Target: MRSHHNEKLASVIEHELNLILVRDFNFGGAIVTILDATVSKDNLKARVRLGIIPYIKEVEAFMEIKKREREIRHKILKNTRLRAVPKLFFEIVQEQKTETA
Starting binder: QVQLQESGGGLVQAGGSLRLSCAASGTIPRDNYRGWYRQAPGKEREFVATIHWDGGANYADSVKGRFTISRDNAKNTVYLQMNSLKPEDTAVYYCAVIQLDPRNPGTLVFYWGQGTQVTVSS

Predicted complex (target, then binder):
Amino acid sequence: MRSHHNEKLASVIEHELNLILVRDFNFGGAIVTILDATVSKDNLKARVRLGIIPYIKEVEAFMEIKKREREIRHKILKNTRLRAVPKLFFEIVQEQKTETA
Amino acid sequence: QVQLQESGGGLVQAGGSLRLSCAASGTIPRDNYRGWYRQAPGKEREFVATIHWDGGANYADSVKGRFTISRDNAKNTVYLQMNSLKPEDTAVYYCAVIQLDPRNPGTLVFYWGQGTQVTVSS
């Protein structure tokens, strides 16, 4: 029951977050992909794993998303039927490490 | 700990050039970025340029075509060549080392220099 609820909550957040990132952000040509979202057992925190291409733009794209976390939560609340939105914790996932990239 | 030393700031007339340098001491992981950020009075610190240790660079739109970031890995030093300077470029310029935080997966940690003043007069 709770695992299924957390999965539904994560799915709603992921879907709406994807729309917000496309509509309301300018990443200067970077492509930001939501790889997954998971919600904590108590529904207070959401972990959002991001892929950002090209890698040379990842620092600025990540920092812009992180800086606007409260705005993003507000938009998710306004655009969904959720009664509350967990605090969002964003992570960069690098696909491959290379010695010389 | 990483220690950063900026140099090359100063007063210059509009249209002039300056070259900032940032030497780093201490251990810097290979998959790092070096960067330049700036802060004008009463404004937030803003991105200027970053360079990955492999040479790939990213620039703020406001400086693209005028500023060039480069690095000398043998000297552990990064440079910012600033051409066609404008009064709007006046700020304290900070260099940075930016790396993935090994203790907190998926997040970044910044190490900052003390800053160097660049003043562009008309």

The target is ribosome-binding factor A from Candidatus Jorgensenbacteria, possibly just one domain of it, and the binder is a nanobody. Every structure and every outcome below is a computer prediction; nobody has measured binding here. Residues are counted straight along each chain as shown, not by an antibody numbering scheme.

The site on the target is mostly one helix running from Tyr55 to Lys67, plus a strand at Phe90, Glu91 and Ile92 and the nearby loop residue Gln94. It mixes greasy residues (Ile56, Val59, Phe62, Met63, Ile92) with charged ones (Lys57, Glu58, Glu60). In the starting model, the binder's CDR1 and CDR2 cover the Tyr55 end, CDR3 lies over Val59, Phe62, Met63 and the strand, and framework residues Tyr37 and Phe47 sit against target Glu60.

Round 1 combines three mutations: tyrosine 33 to asparagine (CDR1), aspartate 54 to alanine (CDR2) and leucine 100 to valine (CDR3). The predicted interface is likely far worse than that of the running best, which stays the starting design. Tyr33 had hydrogen-bonded to the backbone of target Tyr55 and to Glu58 while resting on Glu58 and Val59; Asp54 had hydrogen-bonded to Tyr55; Leu100 had touched Gln94. The variant's placement is too uncertain to read new contacts. Asn33 is probably too small to replace the tyrosine ring, but the three changes can't be separated.

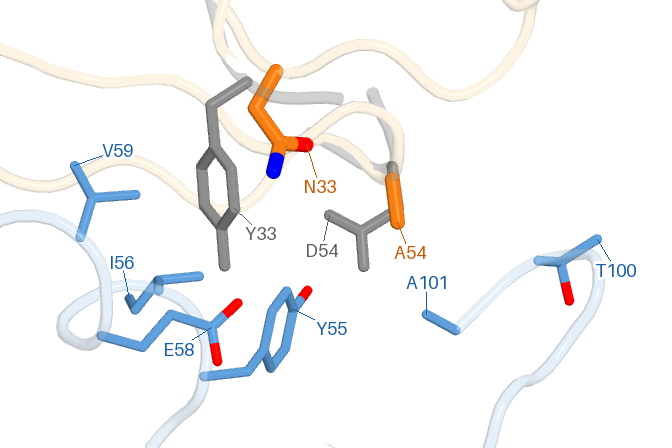
Tyrosine 33 to asparagine and aspartate 54 to alanine, laid onto the earlier design's pose, with old side chains gray, new ones orange and target residues including Tyr55, Glu58 and Val59 blue. The close-ups each come from a single predicted structure, whose polar contacts are dashed; the text follows the consensus of the predictions, so the two can differ.

Round 2 is a single CDR2 mutation, asparagine 58 to tyrosine. In this variant, the binder's predicted hold on the target is weaker, so the running best stands. Asn58 lies against target Ile56 and Lys57 and hydrogen-bonds to Lys57. Tyr58 keeps both neighbors and adds contact with Glu60, but loses the hydrogen bond. The extra bulk apparently doesn't pay for that lost polar contact.

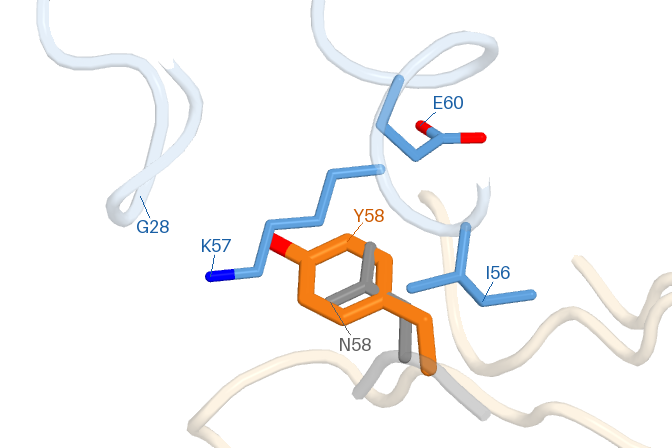
Asparagine 58 to tyrosine, near target Ile56, Lys57 and Glu60.

Round 3 takes arginine 30 to glycine (CDR1), proline 105 to valine and phenylalanine 110 to histidine (both CDR3). Predicted call: this sharply reduces binding, and the running best is unchanged. Arg30 had no lasting contact and Pro105 only grazed target Glu91, whereas Phe110 sat on Met63. The new pose isn't reliable. A more polar histidine is likely a poorer partner for Met63, though that is only one of three changes.

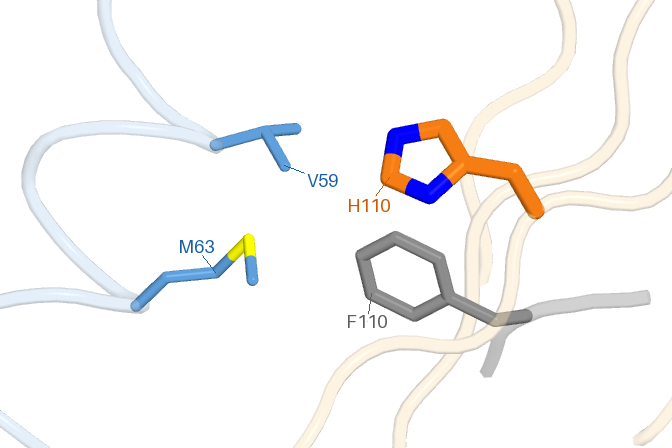
Phenylalanine 110 to histidine, near target Val59 and Met63.

Round 4 tries aspartate 54 to methionine in CDR2, with proline 105 to glutamate and phenylalanine 110 to serine in CDR3. Binding to the target is predicted to be greatly diminished, and the running best is kept. Asp54's hydrogen bond to target Tyr55 is something methionine's side chain can't be expected to replace, and serine is far smaller than the phenylalanine that covered Met63. No trustworthy pose comes back, so the blame stays shared. Note that positions 105 and 110 changed together in both this round and the last.

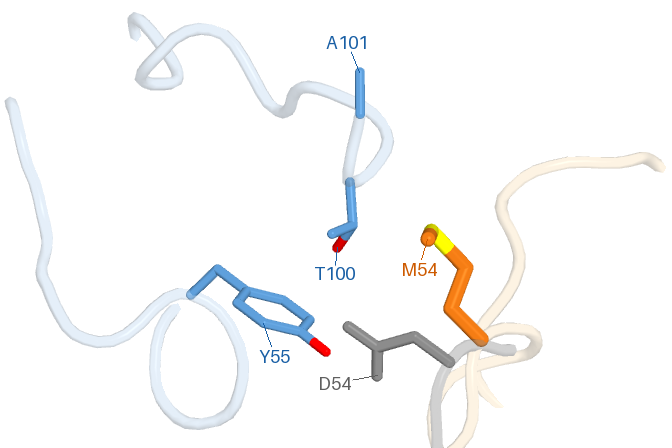
Aspartate 54 to methionine, near target Tyr55, Thr100 and Ala101.

Round 5 pairs tryptophan 53 to tyrosine (CDR2) with glycine 106 to isoleucine and threonine 107 to glycine (both CDR3). The predicted interface is likely far worse than that of the running best, which carries on. Gly106 had paired backbone to backbone with target Ile92. Here the whole pose shifts, that pairing is gone, and Ile106 merely brushes Phe62, Phe89 and Phe90. Thr107's light touch on Phe62 also disappears, while residue 53 has no lasting contact either way. A bulky side chain at 106 may be hard to fit beside the strand.

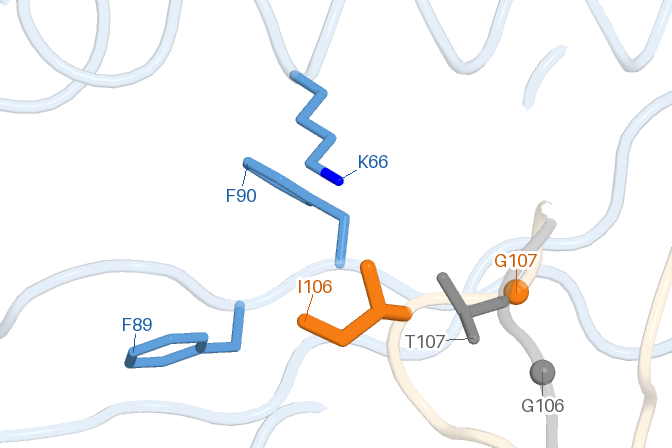
Glycine 106 to isoleucine and threonine 107 to glycine, with the old binder laid onto the new pose, near target Lys66, Phe89 and Phe90.

Round 6 changes threonine 50 to proline (CDR2), glycine 106 to lysine and threonine 107 to tyrosine (both CDR3). In this variant, the binder's predicted hold on the target is much weaker, and the running best stays put. Thr50 and Thr107 had made only slight contacts, with target Ile56 and Phe62, so the backbone pairing of Gly106 with Ile92 is the largest known contact at risk. Lysine is again much bigger than glycine, but with no dependable pose, that remains a guess.

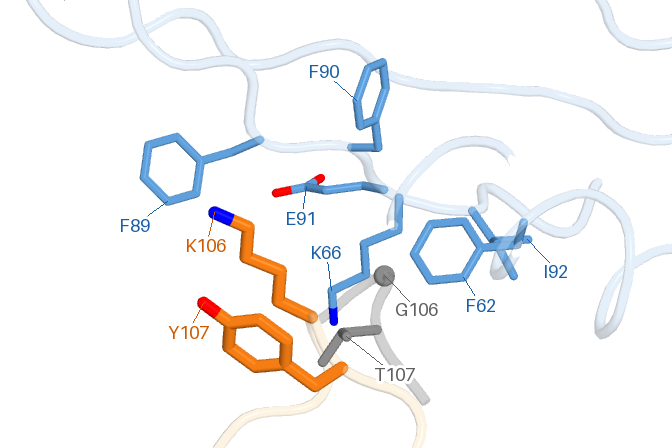
Glycine 106 to lysine and threonine 107 to tyrosine, laid onto the earlier design's pose, near target Phe62, Lys66 and the strand from Phe89 to Ile92.

Round 7 has aspartate 31 to asparagine and tyrosine 33 to histidine in CDR1, plus glycine 106 to serine in CDR3. Predicted call: this strongly reduces binding, so the running best holds. Asp31 had no lasting contact. Tyr33 and Gly106 did, with target Tyr55, Glu58 and Val59 for the first and Ile92 for the second. Histidine has a smaller ring than tyrosine and lacks its hydroxyl, which may hurt, but the model gives no firm pose and can't say which mutation matters most.

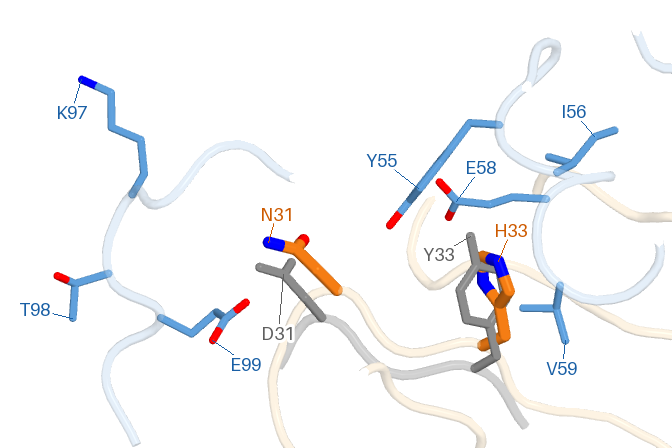
Aspartate 31 to asparagine and tyrosine 33 to histidine, near target Tyr55, Glu58, Val59 and Lys97 to Glu99.

Round 8 is one CDR3 mutation, leucine 108 to phenylalanine. Binding to the target is predicted to be enhanced by it, and this variant becomes the running best. Leu108 already rested on target Val59, Phe62 and Ile92. Phe108 keeps all three and adds Glu58, while neighboring Thr107 now settles against Phe62. The larger aromatic side chain probably covers more of this greasy patch.

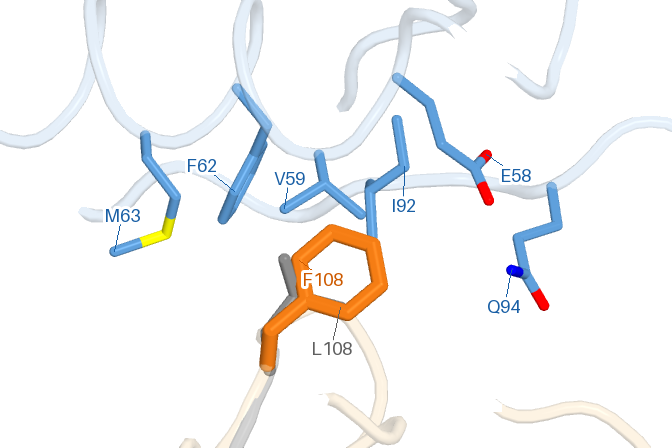
Leucine 108 to phenylalanine, near target Glu58, Val59, Phe62, Met63, Ile92 and Gln94.

Round 9, built on Phe108, tests leucine 100 to arginine in CDR3. The predicted interface is likely about equal to that of the running best, so the mutation isn't carried forward. Arg100 gains a salt bridge with target Glu58, but it gives up leucine's contact with Gln94 and sits close to the like-charged Lys97. Thr107 also loses a hydrogen bond to Lys66. The gains and losses plausibly cancel.

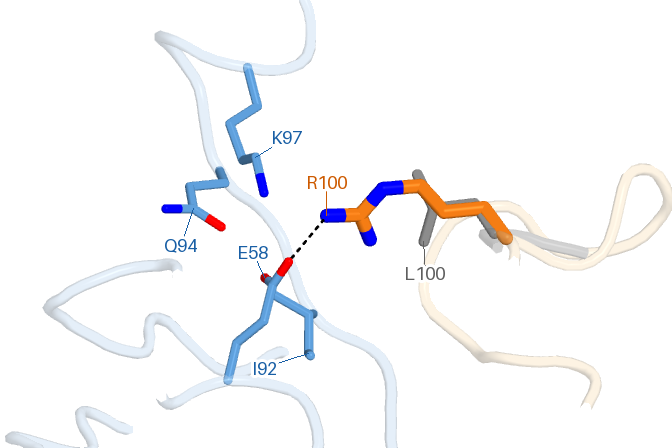
Leucine 100 to arginine, near target Glu58, Ile92, Gln94 and Lys97.

Round 10 sets glycine 56 to glutamate (CDR2), proline 105 to asparagine and phenylalanine 108 back to leucine (both CDR3). In this variant, the binder's predicted hold on the target is much weaker, and the running best remains. Gly56 had lightly touched target Ile56, Pro105 had no lasting contact, and Phe108 covered Glu58, Val59, Phe62 and Ile92. The pose is unreliable. Leu108 was tolerated in the starting design, so the size of the drop hints that the other mutations contribute, perhaps charged Glu56 beside greasy Ile56.

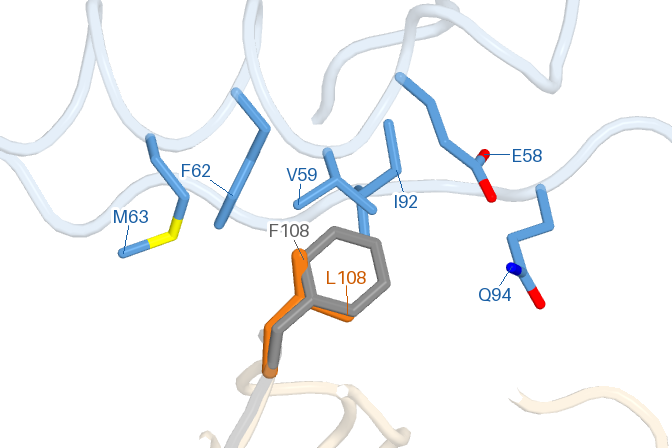
Phenylalanine 108 to leucine, laid onto the earlier design's pose, near target Glu58, Val59, Phe62, Met63, Ile92 and Gln94.

Round 11 is proline 29 to serine in CDR1. Predicted call: it does essentially nothing to binding, and the running best is retained. Neither residue makes a lasting contact with the target, which fits the flat result.

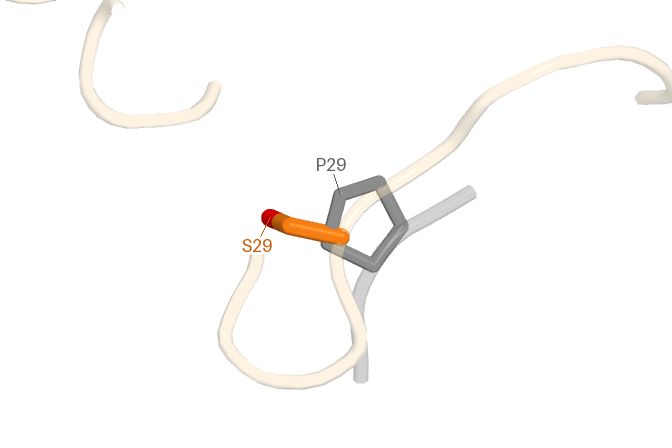
Proline 29 to serine, with no target residue close enough to be drawn.

Round 12 joins tyrosine 33 to lysine (CDR1), asparagine 58 to aspartate (CDR2) and proline 105 to valine (CDR3). Binding to the target is predicted to be greatly diminished, so the running best is untouched. Yet the new contacts look respectable: Lys33 hydrogen-bonds to target Tyr55 and forms a salt bridge with Glu58, Asp58 forms one with Lys57, Thr50 gains Ile56, and Val105 grazes Glu91. Against that, Asp54 loses its contacts with Tyr55, and the aromatic ring at 33 is gone. The contacts don't fully explain so large a drop.

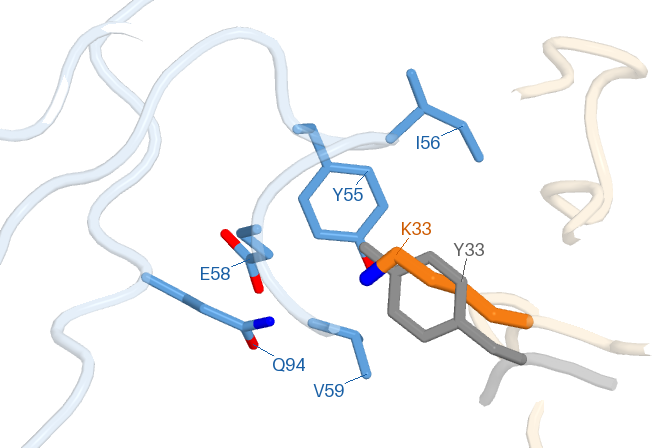
Tyrosine 33 to lysine, near target Tyr55, Ile56, Glu58, Val59 and Gln94.

Round 13 brings together glycine 56 to alanine (CDR2), leucine 100 to arginine and aspartate 101 to glycine (both CDR3). The predicted interface is likely better than that of the running best, and all three mutations are carried forward alongside Phe108. Ala56 now rests on target Ile56. Arg100 again pairs with Glu58, but this time also contacts and hydrogen-bonds to Gln94. Asn104 gains a hydrogen bond to Glu91, though Thr107 loses its one to Lys66. Residue 101 touches nothing steadily before or after. Since arginine 100 alone was neutral, the gain seems to depend on its companions, but which one is unresolved.

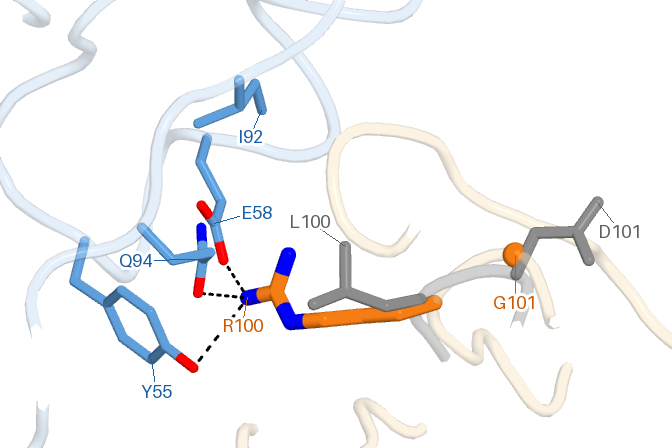
Leucine 100 to arginine and aspartate 101 to glycine, near target Tyr55, Glu58, Ile92 and Gln94.

Round 14 changes aspartate 31 to threonine (CDR1), arginine 100 to histidine and asparagine 104 to histidine (both CDR3). In this variant, the binder's predicted hold on the target is weaker, and the running best stays. His100 keeps target Gln94 but loses the salt bridge with Glu58; His104 loses Asn104's contact and hydrogen bond with Glu91; Thr31 loses only a faint touch on Gln94. Losing polar partners for two target glutamates is a likely reason, with the shares unknown.

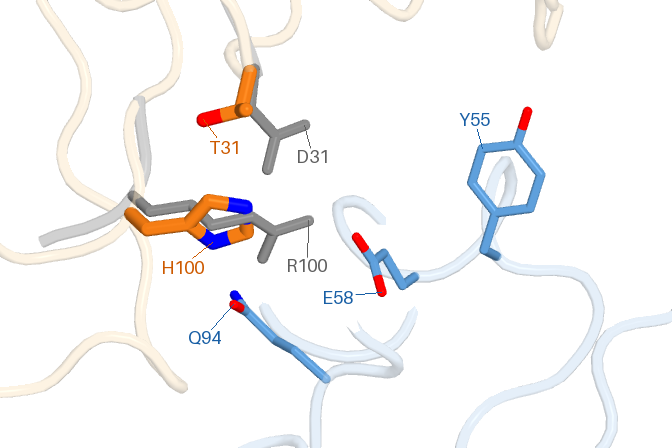
Arginine 100 to histidine and aspartate 31 to threonine, near target Tyr55, Glu58 and Gln94.

Round 15 is phenylalanine 108 to methionine in CDR3, on its own. Predicted call: it reduces binding, so the running best keeps Phe108. Met108 still covers target Glu58, Val59 and Phe62 but drops Ile92, and Thr107 comes away from Phe62. Methionine is greasy too, but without an aromatic ring it seems to fill this patch less well.

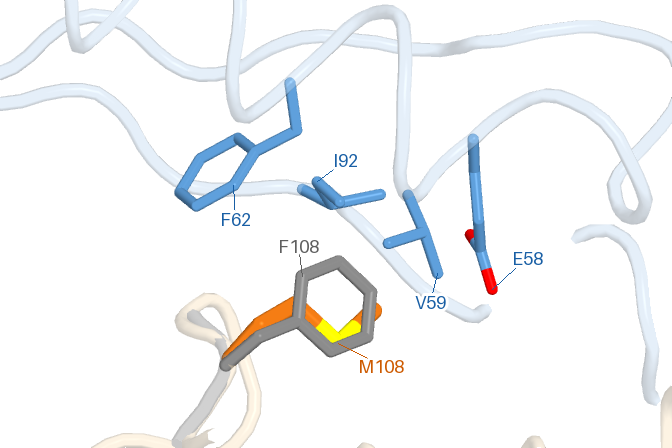
Phenylalanine 108 to methionine, near target Glu58, Val59, Phe62 and Ile92.

Round 16 combines aspartate 31 to asparagine (CDR1), asparagine 58 to aspartate (CDR2) and threonine 107 to isoleucine (CDR3). Binding to the target is predicted to be diminished, and the running best stands. Asp58 gains a salt bridge with target Lys57 in place of asparagine's hydrogen bond, and keeps Ile56. Ile107 still rests on Phe62, and Asn31 only brushes Glu99 and Thr100. These contacts don't show clearly why the variant does worse.

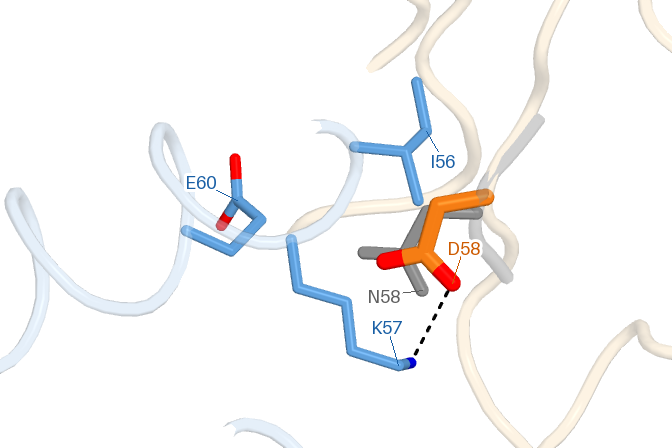
Asparagine 58 to aspartate, near target Ile56, Lys57 and Glu60.

The overall best is therefore the round 13 design, carrying Ala56, Arg100, Gly101 and Phe108, and it is predicted to be far better than the start.

Final binder: QVQLQESGGGLVQAGGSLRLSCAASGTIPRDNYRGWYRQAPGKEREFVATIHWDGAANYADSVKGRFTISRDNAKNTVYLQMNSLKPEDTAVYYCAVIQRGPRNPGTFVFYWGQGTQVTVSS

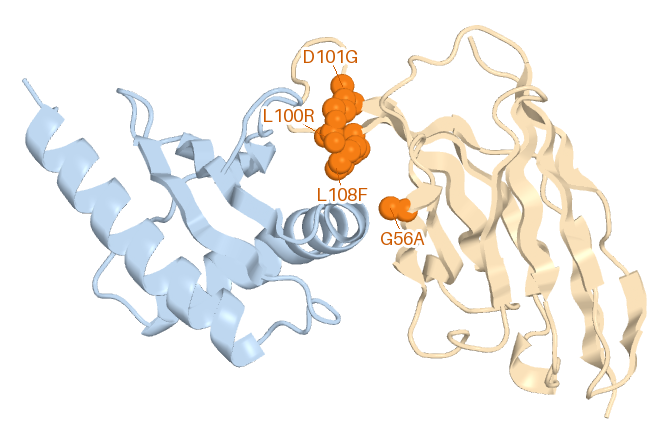
The whole final complex, target pale blue and binder pale orange, with the side chains that differ from the start as orange spheres.

So what does this target want from a binder, as far as the predictions go? The clearest answer is a large aromatic at 108 against target Val59, Phe62 and Ile92: phenylalanine beats both leucine and methionine in single-mutation tests. Asparagine at 58 is favored beside Ile56 and Lys57; tyrosine is worse by itself, and aspartate appears only in losing combinations, despite its salt bridge.

Other positions carry more doubt because mutations came together. Keep tyrosine at 33 for Tyr55, Glu58 and Val59, since asparagine, histidine and lysine all sit in much weaker variants. Keep glycine at 106, next to Ile92, aspartate at 54 for Tyr55, and phenylalanine at 110 over Met63. Arginine at 100 suits Glu58 and Gln94, but helps only in company. Asparagine at 104 looks useful for Glu91, and a small side chain such as alanine fits at 56 against Ile56. Tyr37 and Phe47, both on Glu60, were never varied.

What to avoid: side chains larger than glycine at 106, small or polar replacements at 110, and a charge at 56. And don't count a new salt bridge as a win by itself; here, several arrive without any predicted gain.